An aspartate on a helix near the end of the target chain meets several residues of the starting nanobody's first binding loop, CDR1. The target is a DUF7660 domain-containing protein from Streptomyces.

Target sequence: MTSVDEWPEAHVFNSRQDVVDLIASARVNLAEHPEHWLNSDLDSFLDAMGAFLNGITNMYINRGIEEPPQPDWQLLATIILAGRDYE

Starting nanobody: ELQLVESGGGLVQAGGSLTVSCAASGFTFFVTDMGWSRQAPGKERELVAYIDPGGSTNYEDTVKGRFTISRDNAKNTLYLQMNSLKPEDTAMYYCARISAKSFKPSYWGQGTQVTVSG

Predicted complex (target, then binder):
Amino acid sequence: MTSVDEWPEAHVFNSRQDVVDLIASARVNLAEHPEHWLNSDLDSFLDAMGAFLNGITNMYINRGIEEPPQPDWQLLATIILAGRDYE
Amino acid sequence: ELQLVESGGGLVQAGGSLTVSCAASGFTFFVTDMGWSRQAPGKERELVAYIDPGGSTNYEDTVKGRFTISRDNAKNTLYLQMNSLKPEDTAMYYCARISAKSFKPSYWGQGTQVTVSG
Repeated sequence: MTSVDEWPEAHVFNSRQDVVDLIASARVNLAEHPEHWLNSDLDSFLDAMGAFLNGITNMYINRGIEEPPQPDWQLLATIILAGRDYE
Repeated sequence: ELQLVESGGGLVQAGGSLTVSCAASGFTFFVTDMGWSRQAPGKERELVAYIDPGGSTNYEDTVKGRFTISRDNAKNTLYLQMNSLKPEDTAMYYCARISAKSFKPSYWGQGTQVTVSG
């Protein structure tokens, strides 16, 4: 199982299973290394997900890509990772 | 293991340029706010440059126009390009992970020394 610490920006999440696997990896990582999480409690995790998503358009602009017209598996994975490490 | 490792410091003549780098590992770099702090002799550590995941930047007034923060999310690397260096820029420079709420470092590395001689 790949640790959530090992998911680089270029990693592709393109299926339901990819996101399920990420969530499972995050749960293990939280149990084993809570000190690696900027947001290790539920309230701060949810706050980070929302704040990151609210600013997501700037992320697409910085990457030079058009924001998808519909959410995709990549976005879901990205906001989970932001829940951990965005504040 | 969460790590921030700075490099590229050194001695430079006033008016010169230098780039310092920071290699990050152990966290999701591309979704985090990052910055550079510095601590000059006899002074408190101060945040001089900030960059968010979207690439928006902010600078301390004394370095604005001379310093440029940038990030390479593919390499998990943060940069500070310092131009028109002055003796008062002499400091230990620290790579920092920044809380977006407080705009204060939540973690920082061991630092790299930059010395500007006149």

Every structure here, and every gain, loss or tie, is a computational estimate rather than a measurement. Numbering runs sequentially along each chain, not by an antibody scheme, and that aspartate is target Asp85. Residues belong to the binder unless marked as the target's.

## Position 28

Thr28 packs against target Leu81 and Asp85 and hydrogen-bonds to the latter. With Thr28 to Glu, would the complex be more or less stable?

Less stable, the prediction says. No reliable structure emerges, but glutamate probably repels the aspartate that threonine bonded to.

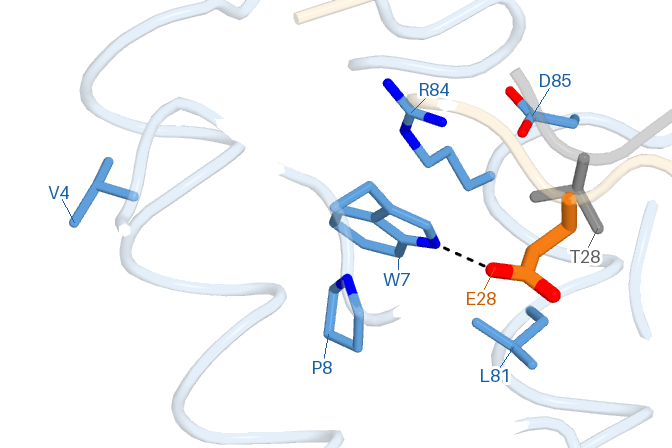
Thr28 to Glu, with the old side chain gray, the new one orange, and target residues including Leu81 and Asp85 blue. Each close-up shows one of several predicted models, with close polar atoms joined by dashes; some don't hold up in repeat predictions, and the text doesn't count them.

## Position 56

Ser56, in CDR2, makes no lasting contact. Does Ser56 to Thr give better affinity than the starting design has?

No, predicted affinity is about equal. Threonine's placement is uncertain, and serine stays.

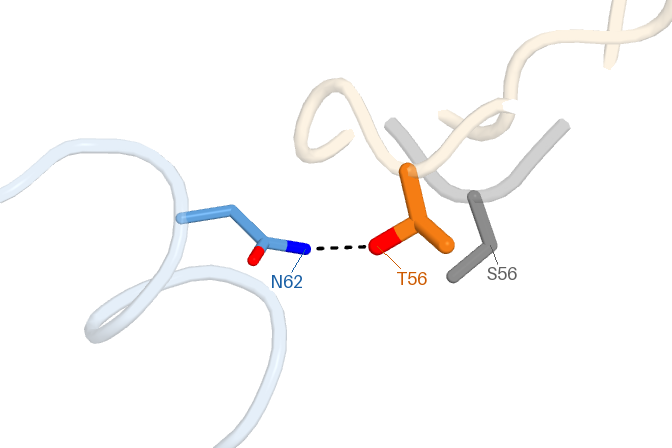
Ser56 to Thr, with target Asn62.

## Positions 30, 54, 99 and 101

Phe30 lies against target Pro8, Glu9, Thr78 and Leu81, and Gly54 grazes a helix. In CDR3, Ser99 and Lys101 hydrogen-bond to target Glu87, and Lys101 forms a salt bridge with target Asp47. Take Phe30 to Lys, Gly54 to Gln, Ser99 to Tyr and Lys101 to His: which binds more tightly, this candidate or the starting design?

The starting design, as computed. The candidate has no dependable pose, though losing the phenyl ring and weakening the salt bridge could both matter.

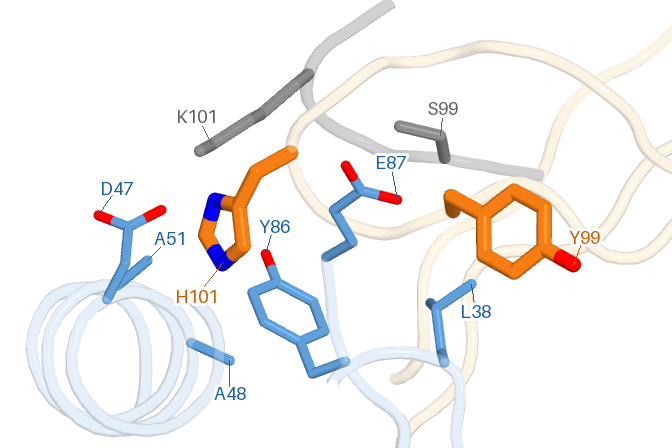
Lys101 to His and Ser99 to Tyr, laid onto the earlier pose, with target Asp47 and Glu87.

## Positions 27, 32, 53 and 55

Thr32 rests on target Asp85 and Pro53 on target Phe52 and Tyr86, while Phe27 and Gly55 only brush the surface. Does the nanobody bind better with Phe27 to Lys, Thr32 to Asn, Pro53 to Gly and Gly55 to Tyr?

No, it is predicted to bind worse. The geometry is unresolved, and no single edit can be blamed.

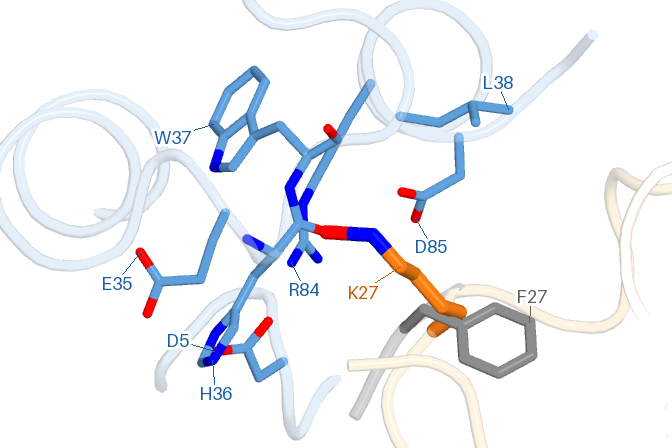
Phe27 to Lys, with target Asp5, Arg84 and Asp85.

## Position 54

Gly54 skims target Asn58, Met59 and Asn62. Does the Gly54 to Tyr candidate retain less affinity than the starting design?

No, it holds more predicted affinity and becomes the best design so far. Tyrosine packs against target Phe52, Gly55, Ile56, Asn58 and Met59. It hydrogen-bonds to the backbone of target Phe52, and its own backbone bonds to target Asn62. The ring apparently fills space that glycine left empty.

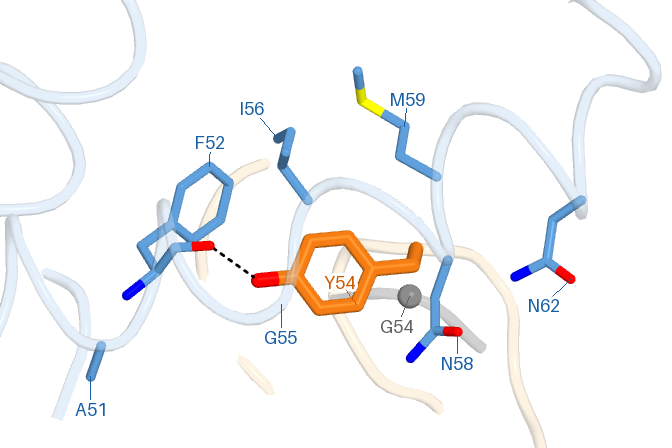
Gly54 to Tyr, with target Phe52, Asn58, Met59 and Asn62.

## Position 55

Next door, the binder's Gly55 just reaches target Asn62. Does Gly55 to Ser undermine the best design so far?

No, it keeps pace in the prediction. Phe30 picks up target Thr78, but serine itself adds no real contact and is not kept.

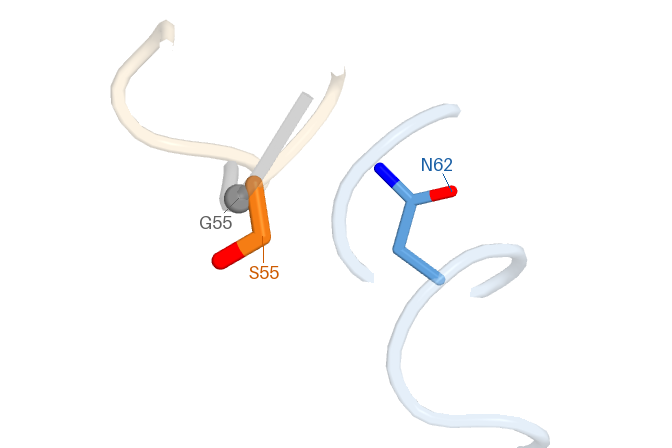
Binder Gly55 to Ser, with target Asn62.

## Positions 32, 97 and 106

Thr32 now only grazes target Asp85, Arg97 leans on target Leu38, and Ser106 hydrogen-bonds to target Glu87. With Thr32 to Val, Arg97 to His and Ser106 to Ile, would the complex be more or less stable?

Far more stable, as modelled, and all three edits carry forward. Each new side chain packs against its predecessor's partner, although Lys101 loses its backbone bond to target Glu87. Closer packing may explain the gain, but the credit cannot be divided.

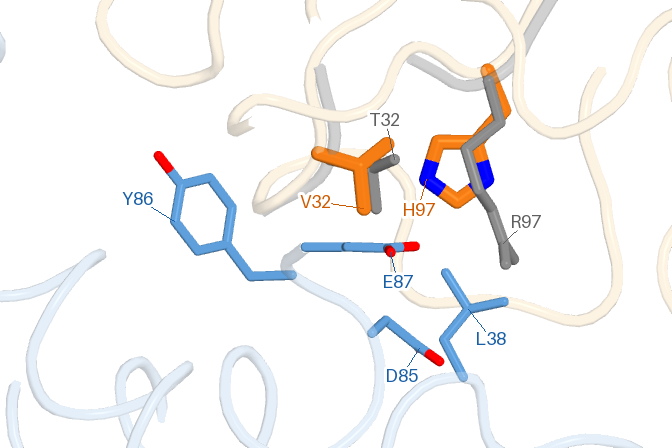
Arg97 to His and Thr32 to Val, with target Leu38 and Asp85.

## Positions 27, 31, 99 and 106

Phe27 brushes target Trp7, Arg84 and Asp85; Val31 sits on target Phe52 and Ala82; Ser99 and Ile106 meet target Glu87. Do Phe27 to Thr, Val31 to Pro, Ser99 to Asn and Ile106 to Val improve affinity over the best design so far?

No, predicted affinity is far poorer. Proline might distort CDR1, but there is no trustworthy structure to confirm it.

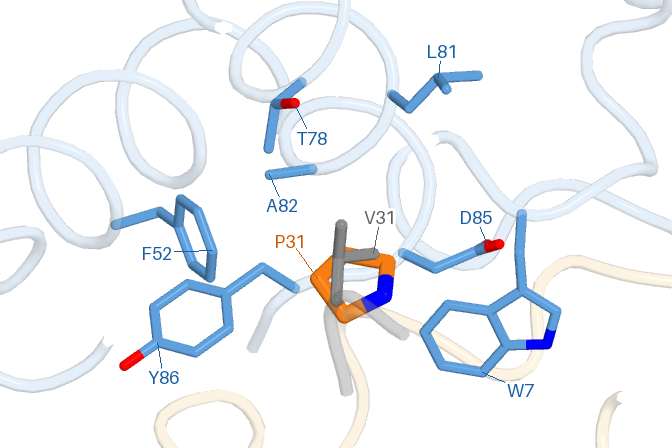
Val31 to Pro, with target Phe52 and Ala82.

## Positions 27, 99, 101 and 106

Start from those same contacts, with Lys101 still paired with target Asp47. Take Phe27 to Val, Ser99 to Asn, Lys101 to Arg and Ile106 to Ser: which binds more tightly, this candidate or the best design so far?

The candidate, by a large computed margin, so these edits are kept. Val27 packs against target Asp85, Arg101 preserves the salt bridge, and positions 99 and 106 largely release target Glu87. Elsewhere, Glu1 gains packing with target His36, and Thr28 with target Pro8. Perhaps a smaller residue at 27 lets CDR1 settle closer.

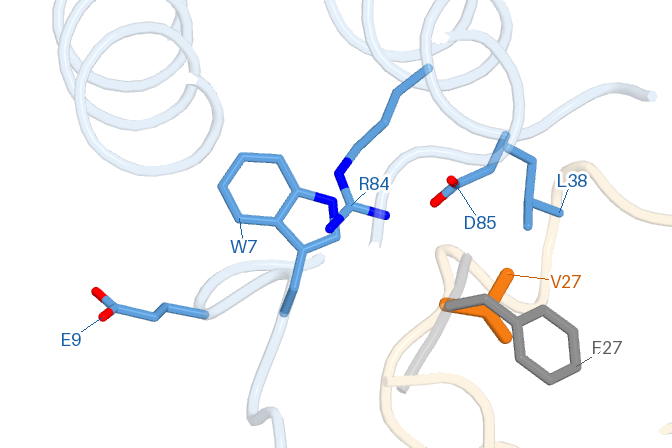
Phe27 to Val, with target Trp7, Arg84 and Asp85.

## Position 30

Phe30 now lies against target His11, Thr78 and Leu81. Does the nanobody bind better with Phe30 to Arg?

No, modelled binding is worse. Arginine forms a salt bridge and a hydrogen bond with target Glu9, but the ring's packing disappears, as do Glu1's hold on target His36 and Thr28's bond to target Trp7. A charge pair seems poor compensation.

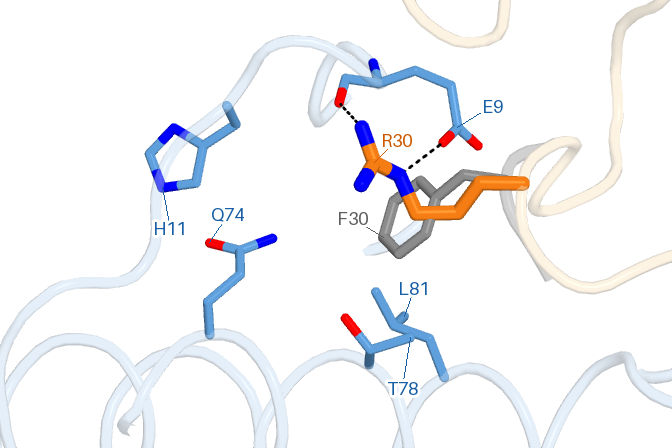
Phe30 to Arg, with target Glu9, His11, Thr78 and Leu81.

## Position 27

Val27 rests on target Asp85. Does the Val27 to Leu candidate retain less affinity than the best design so far?

Yes, it is expected to retain less. Leucine makes only glancing contacts, and Thr28 loses target Pro8, suggesting that the longer side chain fits less snugly.

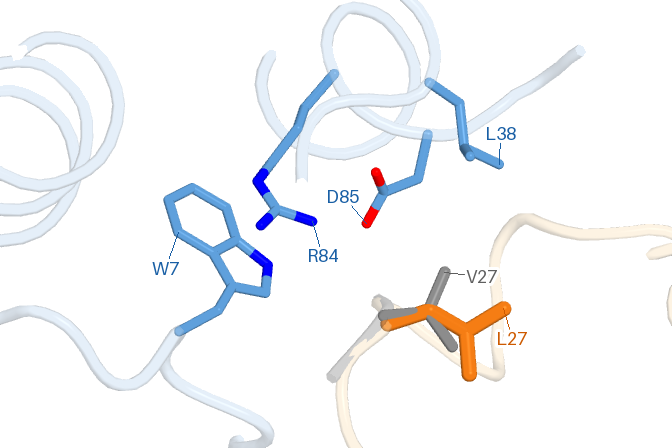
Val27 to Leu, with target Trp7, Arg84 and Asp85.

## Positions 26, 53, 54 and 98

Gly26 shares a backbone hydrogen bond with target Asp5, Pro53 and Tyr54 cover the patch around target Phe52, and Ile98 grazes target Glu87. Do Gly26 to Asn, Pro53 to Val, Tyr54 to Ile and Ile98 to Asn undermine this interface?

Yes, severely, in the prediction. Asn26 turns to target His36 and Arg84, and Val53 keeps proline's partners. Ile54 retains only target Asn58 and Met59. Losing tyrosine's reach and hydrogen bonds plausibly contributes.

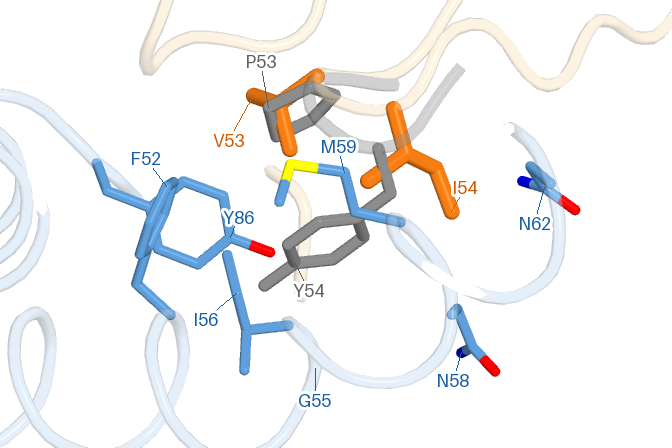
Tyr54 to Ile and Pro53 to Val, with target Phe52, Met59 and Tyr86.

## Positions 27, 32 and 54

Val27 and Val32 both press on target Asp85, while Tyr54 lies along its target helix. With Val27 to Phe, Val32 to Asn and Tyr54 to Gly, would the complex be more or less stable?

Far less stable, as computed. Phe27 meets target Leu38 and Asp85, and Asn32 bonds to the target backbone. However, Gly54 hardly makes contact, Pro53 loses its packing, and Ser56 loses a bond to target Asn62. CDR2 appears to let go.

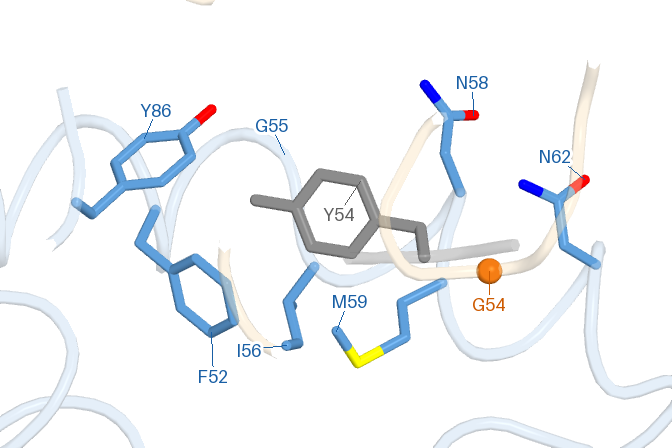
Tyr54 to Gly, with target Phe52, Met59 and Asn62.

## Positions 28, 30, 32 and 54

Thr28 hydrogen-bonds to target Trp7 and Asp85, while Phe30, Val32 and Tyr54 supply the packing we have seen. Do Thr28 to Tyr, Phe30 to Gln, Val32 to Lys and Tyr54 to Val give better affinity than the best design so far has?

No, predicted affinity is far poorer. No convincing arrangement emerges, perhaps because several anchors change at once.

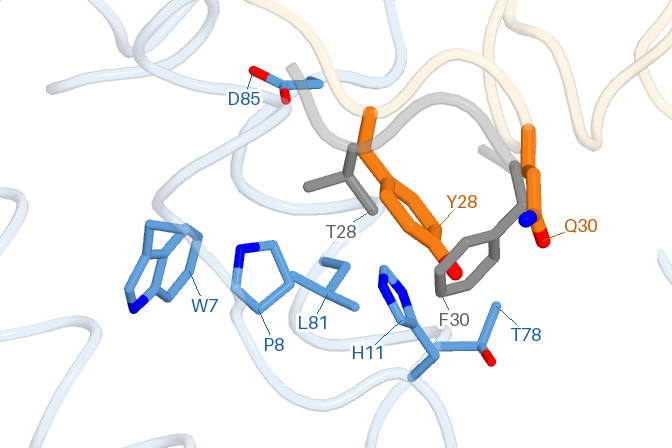
Thr28 to Tyr and Phe30 to Gln, with target Trp7, Leu81 and Asp85.

## Position 27 again

Return to Val27 against target Asp85, and make Val27 to Phe alone. Which binds more tightly, this candidate or the best design so far?

The best design so far, by a wide predicted margin. Phe27 makes a backbone bond to target Asp5 but gives up valine's packing, while Thr28 loses target Trp7 and Pro8. Bulk here probably displaces the loop, which supports a role for valine in the earlier gain.

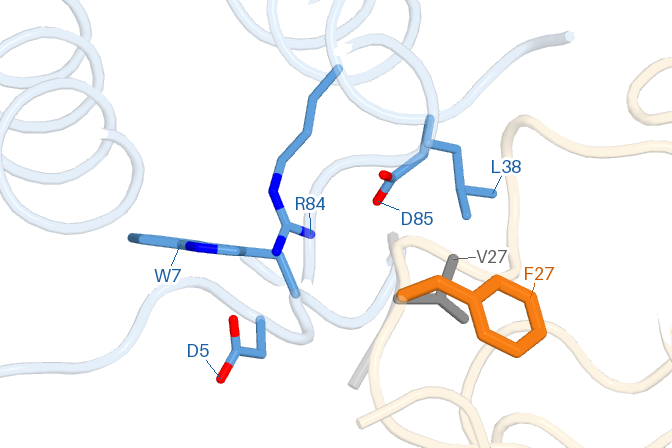
Val27 to Phe, with target Asp5, Trp7 and Asp85.

## Position 32

Val32 also sits against target Asp85. Does the nanobody bind better with Val32 to His?

No, it is predicted to bind far worse. The ring may be too large, though no reliable contacts are available to explain the loss.

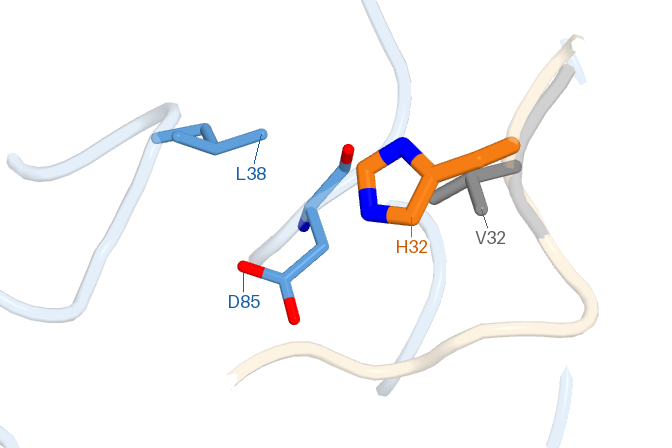
Val32 to His, with target Leu38 and Asp85.

## What the target wants

The overall best design, predicted to bind far better than the start, carries Phe27 to Val, Thr32 to Val, Gly54 to Tyr, Arg97 to His, Ser99 to Asn and Lys101 to Arg.

Its sequence: ELQLVESGGGLVQAGGSLTVSCAASGVTFFVVDMGWSRQAPGKERELVAYIDPYGSTNYEDTVKGRFTISRDNAKNTLYLQMNSLKPEDTAMYYCAHINARSFKPSYWGQGTQVTVSG

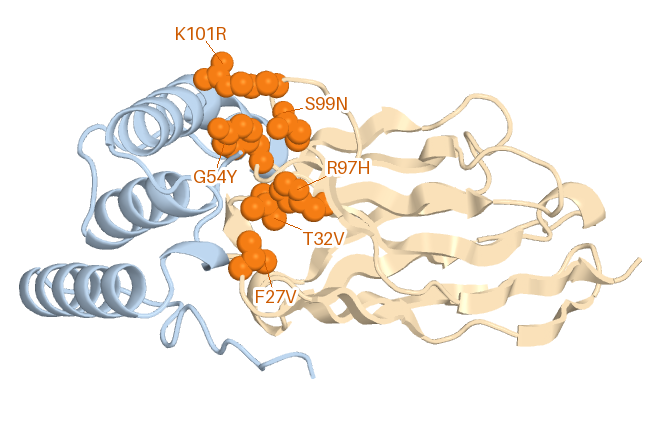
The whole final complex, with the target pale blue, the binder pale orange and the changed side chains as orange spheres.

The predictions favor compact, beta-branched side chains around target Asp85: valines at 27, 31 and 32, and a hydrogen-bonding threonine at 28. They also favor two aromatic anchors, Phe30 against target His11, Thr78 and Leu81, and Tyr54 along the helix bearing target Phe52, with Pro53 beside it.

In CDR3, His97 meets target Leu38, the Ala100 backbone bonds to target Glu87, and a positive charge at 101 pairs with target Asp47, though none of these is tested alone. Small edits at 55 and 56 make little predicted difference. The choices to avoid are an acid at 28, arginine in place of the ring at 30, bulk at 27 or 32, and a smaller residue at 54.